Nanobody design against a Poribacteria DUF1844 domain-containing protein

The nanobody covered a mostly helical surface of its target, a DUF1844 domain-containing protein from a Poribacteria bacterium. Aromatic and aliphatic side chains lay there among polar and charged ones.

Target sequence: MDERKKGELPPVTFIGFVTTLANTAFAYMGGMEDTQTKKPVIDLNLARHTIDTLDMLKEKTKGNLTEDEERFLENVLFTLKMTFVRISTEQEKKEREDEDRGDIGHAHPKESTESA

Starting nanobody: QVQLVESGGGLVQAGGSLRLSCAASGSISNVFLEGWYRQAPGKQRELVATIFSNGSIDYADSVKGRFTISRDNAKNTVYLQMNSLKPEDTAVYYCRHIYTSGNKYYDYWGQGTQVTVSS

Structure prediction before any mutation:
């Protein structure tokens, strides 16, 4: 008997919780702008942490999810991990290209070896 | 029930532009993901661009800076503006819509629209 109109709160659901975590991870991979600075937010440590949280949930809920819950979590994890690899690879390529292009000038001060 | 109707595919010369549309019919209240995927002959289907429920947008590296995904909430329509097209963009493009209701999820795909980029 469903009496949705009697002030019932929205149900707390596993899919809803996973959605919240997924949105957080995407926001940290450049999917959202900082509302005050208007710059993309990229924090791969926080993104990885959020993805690891979802992996932990998958392990802790093994055998205890409905088919929909399991498929959704798998979809989310696959998408987040592919995005993470792509963003990480892009960041590493950019750093390597910057170092290669700048190695003839006064590039970023590296940990100088002259003190040894 | 949600039905996705795609349009805007076709043949275009390299360097050209196309705009794909994916109109959703039916009641959509808890959208998690709307996006575009593509599959070239002999390749696996790959992500092109997505919009998530919180407004976050993700692009595949191969299209970043050339393609723009957007949504018209009044029309329940998602667009993919494809600029500076290259022959490697040739594929069948699918829109995808994931929505949730309670503790269930629904994963809808469009029929696919062919995009062919010639030199």
């Amino acid at each position: 008997m469903d009496e949705r109109k009697k002030g019932e709160l929205p149900p707390v659901t596993f899919i809803g919780f996973v959605t919240t975590l997924a949105n957080t991870a995407f926001a940290y991979m450049g999917g959202m702008e900082d509302t005050q600075t208007k710059k993309p937010v990229i924090d791969l440590n926080l993104a990885r942490h959020t993805i690891d949280t979802l992996d932990m949930l998958k392990e802790k809920t093994k055998g205890n999810l409905t088919e929909d819950e399991e498929r959704f979590l798998e979809n989310v994890l696959f998408t987040l991990k592919m995005t993470f690899v792509r963003i990480s690879t892009e960041q590493e390529k950019k750093e390597r290209e910057d170092e290669d292009r700048g190695d003839i000038g006064h590039a970023h001060p590296k940990e100088s070896t002259e003190s040894a | 029930q949600v039905q996705l109707v795609e349009s805007g595919g076709g043949l275009v010369q390299a360097g050209g532009s196309l705009r794909l549309s994916c109109a959703a019919s039916g009641s959509i209240s808890n959208v998690f993901l709307e996006g575009w995927y593509r599959q070239a002959p002999g390749k696996q289907r790959e992500l092109v661009a997505t919009i998530f429920s919180n407004g976050s947008i993700d692009y595949a590296d191969s299209v970043k800076g050339r393609f723009t995904i957007s949504r018209d909430n009044a029309k329940n329509t998602v667009y993919l503006q494809m600029n500076s097209l290259k022959p490697e963009d040739t594929a069948v493009y699918y829109c995808r819509h994931i929505y949730t209701s309670g503790n269930k999820y629904y994963d809808y795909w469009g029929q696919g629209t062919q995009v062919t980029v010639s030199s």

Residues are numbered sequentially along each chain, not by an antibody scheme. All structures and outcomes came from computation, and nothing was measured in a laboratory. Each mutant was built from and compared with the reference, meaning the best design up to that point.

1. I57F+I98W enlarged two binder isoleucines: Ile57 in CDR2, which grazed target Gly31, and Ile98 in CDR3, which grazed target Phe72. The pair was predicted to be deleterious and was dropped. The mutant could not be placed reliably on the target, so crowding by either new ring was only a possible explanation.

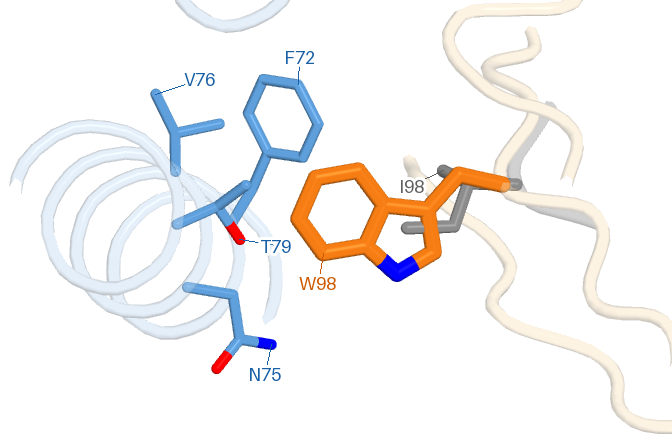
I98W beside target Phe72, Asn75, Val76 and Thr79, with the old side chain gray, the new one orange and target residues blue. Throughout, dashed lines are the polar contacts of just the one model drawn; some don't hold up in repeat predictions, and the text doesn't count them.

2. F52L+N54I changed binder Phe52, which rested against target Phe26, and binder Asn54, which touched target Asn23 and hydrogen-bonded to its backbone. The prediction was neutral, and the starting design remained the reference. Leu52 still met target Phe26, while Ile54 lay against target Asn23, Phe26, Ala27 and Gly31. Broader packing may have offset the lost hydrogen bond.

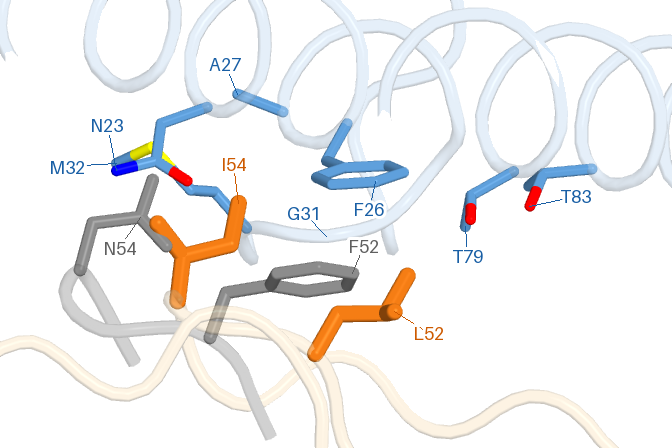
F52L and N54I near target Asn23, Phe26, Ala27 and Gly31.

3. Y59P+T100I replaced binder Tyr59, in marginal contact with target Arg86, and binder Thr100, which leaned on target Ile15. This mutant was predicted to be deleterious and was set aside. Its contacts were uncertain, though proline might have distorted the strand following the CDR2 turn.

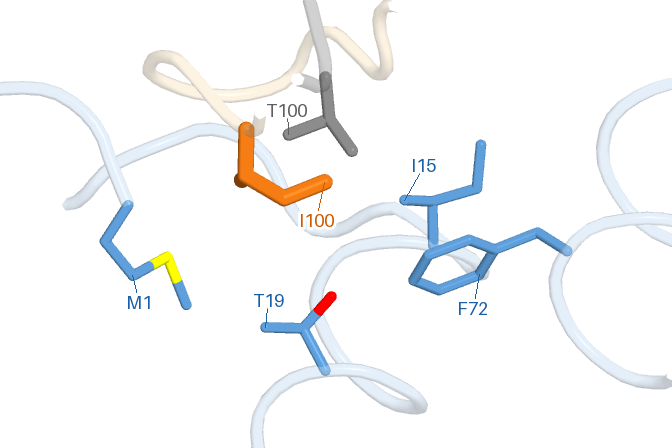
T100I with target Ile15, Thr19 and Phe72.

4. F32Y+Y105H altered two binder aromatics. Phe32 in CDR1 sat among target Thr19, Ala22, Phe72 and Val76, while Tyr105 in CDR3 lay along target Asp68, Arg71 and Phe72 and hydrogen-bonded to Asn75. The predicted effect was deleterious, so the reference stood. No dependable complex emerged. A hydroxyl in a largely nonpolar patch, or a smaller ring at position 105, could have been responsible.

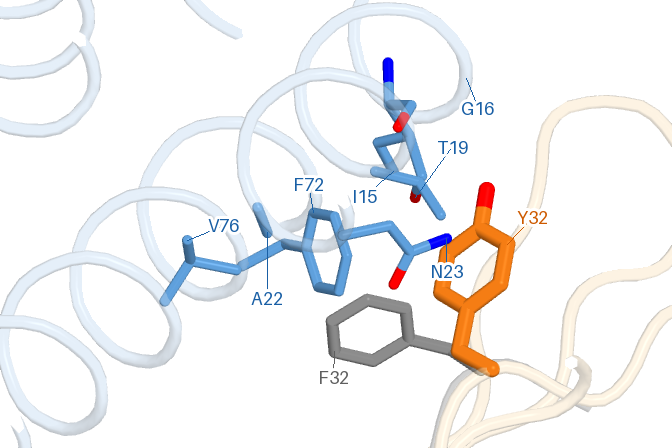
F32Y laid onto the reference pose, among target Thr19, Ala22, Phe72 and Val76.

5. F32W+S56I changed the same Phe32 together with binder Ser56, which touched target Gly31 and hydrogen-bonded to its backbone. The combination was predicted to be beneficial and became the reference. Trp32 contacted target Ala22, Phe26, Phe72 and Val76 and hydrogen-bonded to Asn75, and Ile56 covered target Phe26 and Gly31. Fuller burial of Phe26 plausibly outweighed the loss of the Ser56 bond and of some contact from binder Ser53 and Asn54 to target Asn23.

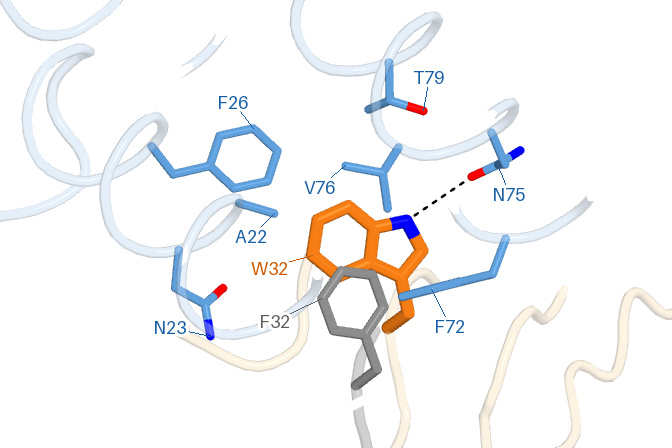
F32W with target Ala22, Phe26, Phe72, Asn75 and Val76.

6. L33Y+N103P replaced binder Leu33 in CDR1, which brushed target Thr79, and binder Asn103 in CDR3. The asparagine nestled against target Thr13, Ile15 and Glu69, hydrogen-bonding to Glu69 and the Ile15 backbone. Predicted to be strongly deleterious, the mutant was discarded. It had no reliable placement, but proline cannot reproduce the amide's hydrogen bonds, which offered a likely reason.

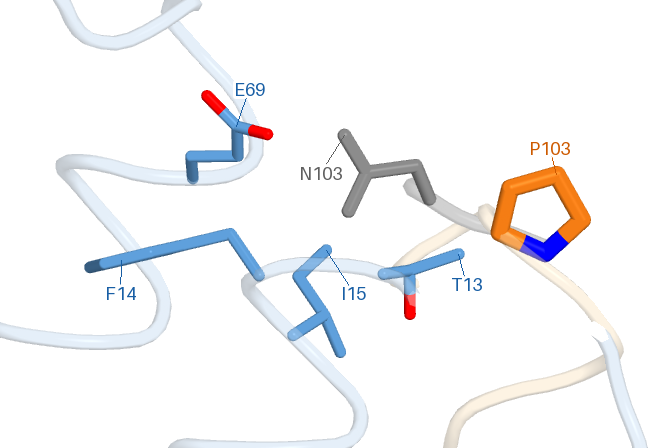
N103P beside target Thr13, Phe14, Ile15 and Glu69.

7. L33E+D58E changed Leu33 again and lengthened binder Asp58 in CDR2, the salt-bridge partner of target Arg86. These changes were predicted to be beneficial, and both were carried forward. Glu58 kept the bridge, packed against target Met82, Thr83 and Arg86, and hydrogen-bonded to Thr83. Glu33 only skimmed target Asn75, and binder Ser53 regained its bond to target Asn23. The longer reach at position 58 may have helped, although neither change was tested alone.

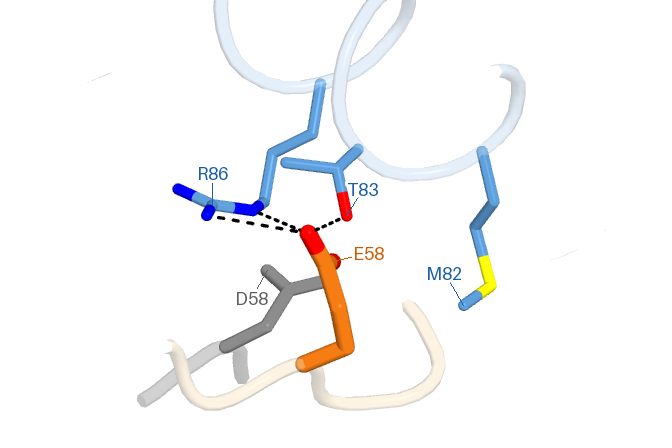
D58E with target Met82, Thr83 and Arg86.

8. N30D+N103F altered binder Asn30, which had no lasting target contact, and Asn103, now bonded to target Glu69 and the backbone of Phe14 and Ile15. A strongly deleterious effect was predicted, and neither change was kept. The binding geometry was unresolved. A phenyl ring presumably suited this small polar site poorly.

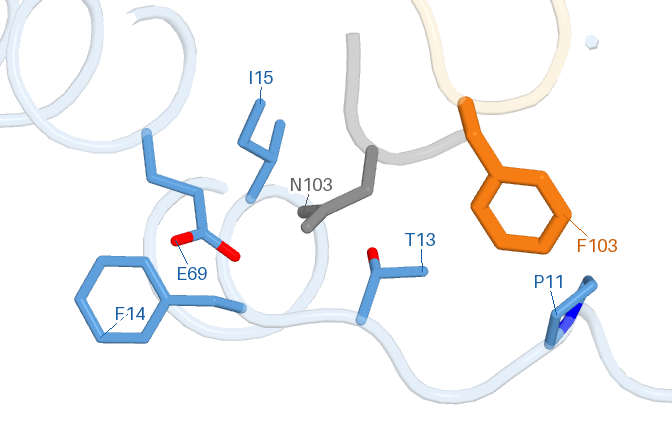
N103F laid onto the reference pose, near target Thr13, Phe14, Ile15 and Glu69.

9. F52V+D107E shrank binder Phe52, then touching target Phe26 and Thr79, and extended binder Asp107 in CDR3, which had no steady partner on the target. The mutant was predicted to be beneficial and took over as the reference. Val52 still met target Phe26, and Glu107 formed a salt bridge with target Arg71. Binder Glu33 gained hydrogen bonds to target Asn75 and Thr79. Binder Trp32 lost its Asn75 bond but now touched target Asn23, to which binder Ser53 no longer bonded. The new charge pair may have helped, as may the room that valine left for Glu33.

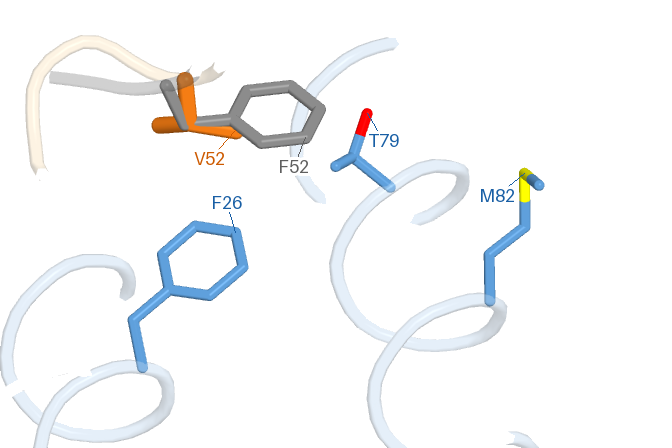
F52V near target Phe26, Thr79 and Met82.

10. N103V+K104Y replaced binder Asn103, still bonded to target Glu69 and the Ile15 backbone, and binder Lys104, which formed a salt bridge with target Asp68. The pair was predicted to be strongly deleterious and was left behind. No trustworthy arrangement was found, perhaps because both sets of polar interactions were removed at once.

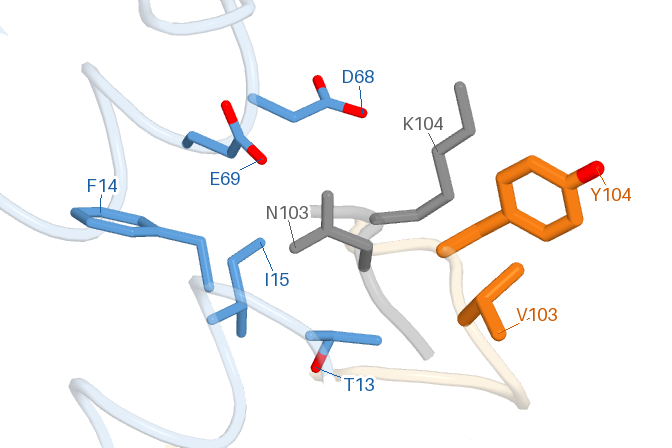
N103V and K104Y laid onto the reference pose, with target Thr13, Ile15, Asp68 and Glu69.

11. S53H+Y99G changed binder Ser53 in CDR2 and Tyr99 in CDR3, neither of which then held a stable target contact. Together they were predicted to be beneficial, giving a new reference. His53 hydrogen-bonded to target Asn23, probably helped by its greater reach. Gly99 made no steady contact, but it may have let the loop adjust, since binder Tyr105 gained a backbone hydrogen bond to target Asp68.

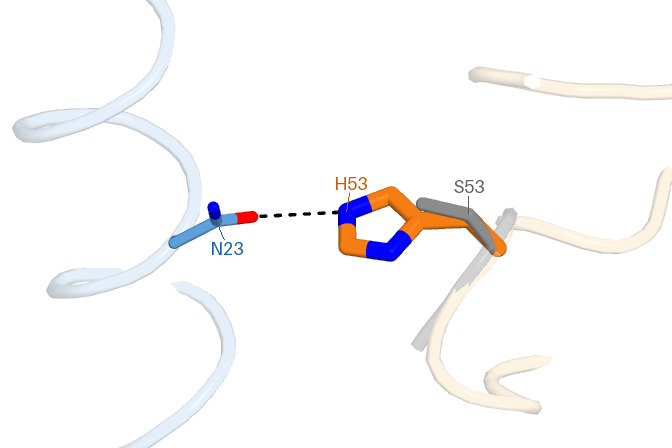
S53H beside target Asn23.

12. I56A+T100N changed binder Ile56, which covered target Phe26 and Gly31, and binder Thr100, which lay against target Ile15 and Phe72. The predicted outcome was strongly deleterious, and the reference held. New contacts could not be assigned, but both changes plausibly withdrew nonpolar surface from hydrophobic partners.

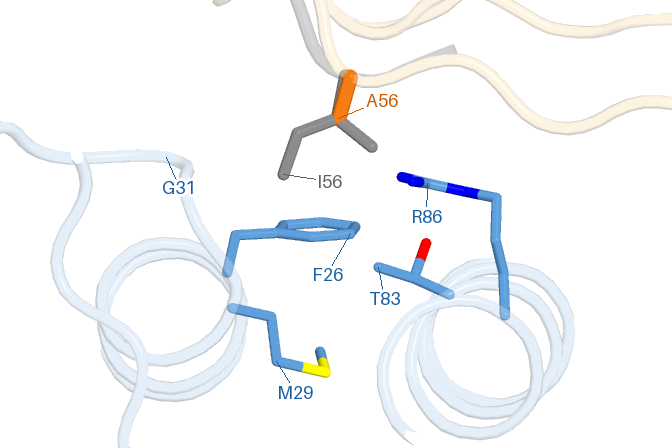
I56A laid onto the reference pose, near target Phe26, Met29 and Gly31.

13. H53F+Y105R replaced binder His53, bonded to target Asn23, and binder Tyr105, lying across target Asp68, Arg71 and Phe72. This was predicted to be strongly deleterious and was not retained. The complex was too uncertain to interpret. Phenylalanine could not have kept the histidine's hydrogen bond, and arginine may have been repelled by target Arg71.

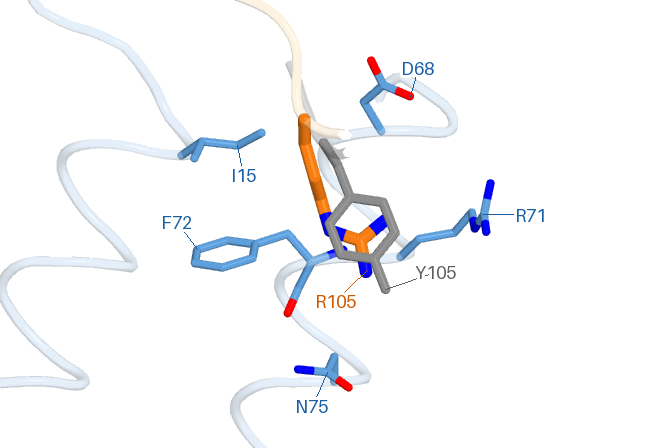
Y105R laid onto the reference pose, with target Asp68, Arg71 and Phe72.

14. Y59F+Y105L removed the hydroxyl of binder Tyr59, by then without regular target contact, and the ring of Tyr105 from the same Asp68, Arg71 and Phe72 patch. The mutant, predicted to be strongly deleterious, was dropped. It had no dependable placement. Loss of the ring seemed the likelier cause, because the other change was conservative.

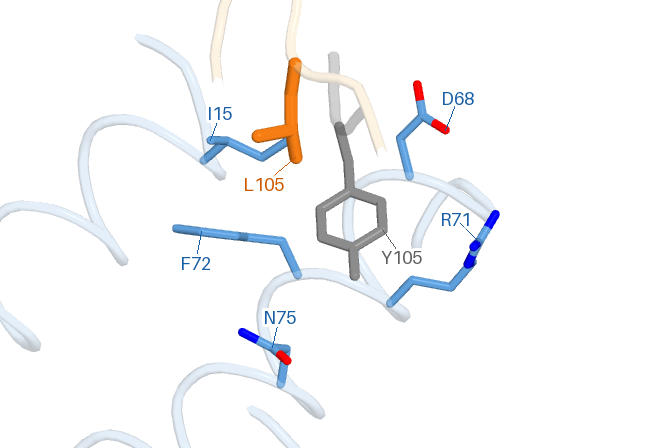
Y105L laid onto the reference pose, beside target Asp68, Arg71 and Phe72.

15. I56M+E58L altered binder Ile56, on target Phe26 and Gly31, and binder Glu58, which engaged target Met82, Thr83 and Arg86. The changes were predicted to be deleterious and were not adopted. Met56 kept the isoleucine's contacts and added target Gly30. Leu58 still touched target Met82 and Arg86 but lacked the salt bridge and the Thr83 hydrogen bond, which was probably the main cost. The backbone bond from binder Tyr105 to target Asp68 also disappeared.

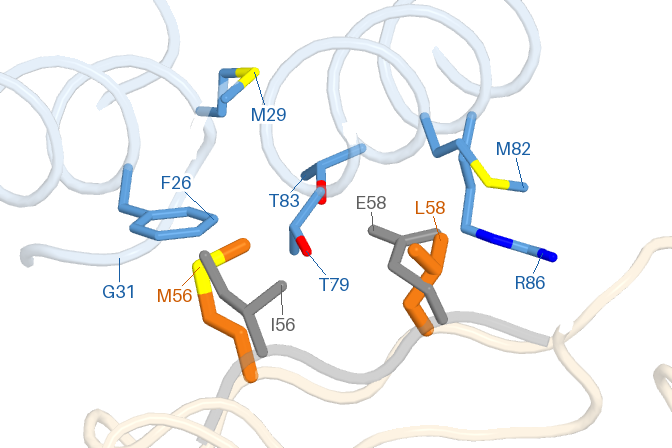
I56M and E58L with target Phe26, Gly31, Met82, Thr83 and Arg86.

16. E58N+K104D neutralized binder Glu58, the partner of target Thr83 and Arg86, and reversed the charge of binder Lys104, now only grazing target Ile15 and Asp68. A strongly deleterious result was predicted, leaving the reference unchanged. No reliable contacts were available. Losing the Arg86 bridge and placing an acid near target Asp68 could both have contributed.

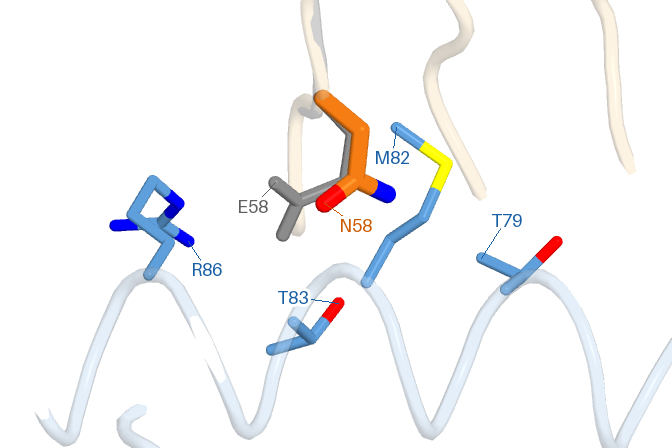
E58N laid onto the reference pose, near target Met82, Thr83 and Arg86.

The best design was mutant 11, which carried F32W+L33E+F52V+S53H+S56I+D58E+Y99G+D107E. It was predicted to be far better than the starting nanobody, and its interface was modelled with confidence.

Final nanobody: QVQLVESGGGLVQAGGSLRLSCAASGSISNVWEEGWYRQAPGKQRELVATIVHNGIIEYADSVKGRFTISRDNAKNTVYLQMNSLKPEDTAVYYCRHIGTSGNKYYEYWGQGTQVTVSS

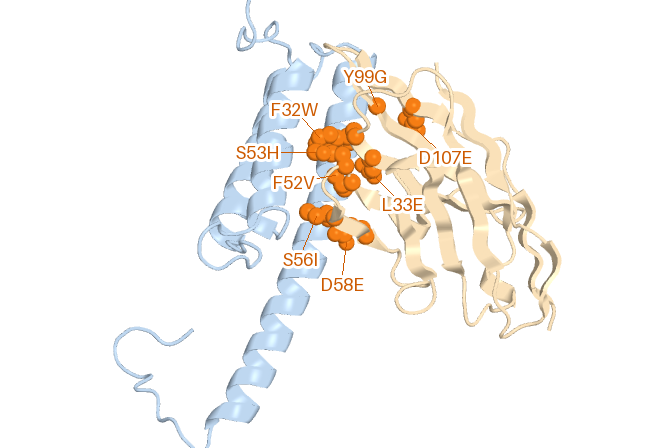
The whole final complex, with the target pale blue, the binder pale orange and side chains that differ from the start as orange spheres.

Because changes always came in pairs, preferences at single positions remained inferences. The predictions favored a hydrophobic center, with binder Trp32 against target Ala22, Phe72 and Val76, aliphatic Val52 and Ile56 on target Phe26, and Thr100 against target Ile15 and Phe72. Around it they favored polar binder side chains with enough reach: glutamates at 58 and 107 for target Arg86 and Arg71, glutamate at 33 for target Asn75 and Thr79, and histidine at 53 for target Asn23, the last accompanied by glycine at 99.

The predictions also favored keeping binder Asn103, bonded to target Glu69 and the Phe14 and Ile15 backbone, and binder Tyr105, lying over target Asp68, Arg71 and Phe72. Every mutant that replaced either fared worse. So did those that removed the acid at binder position 58, cut 56 back to alanine, replaced Thr100 or Lys104, or put aromatic rings at 57 and 98 together.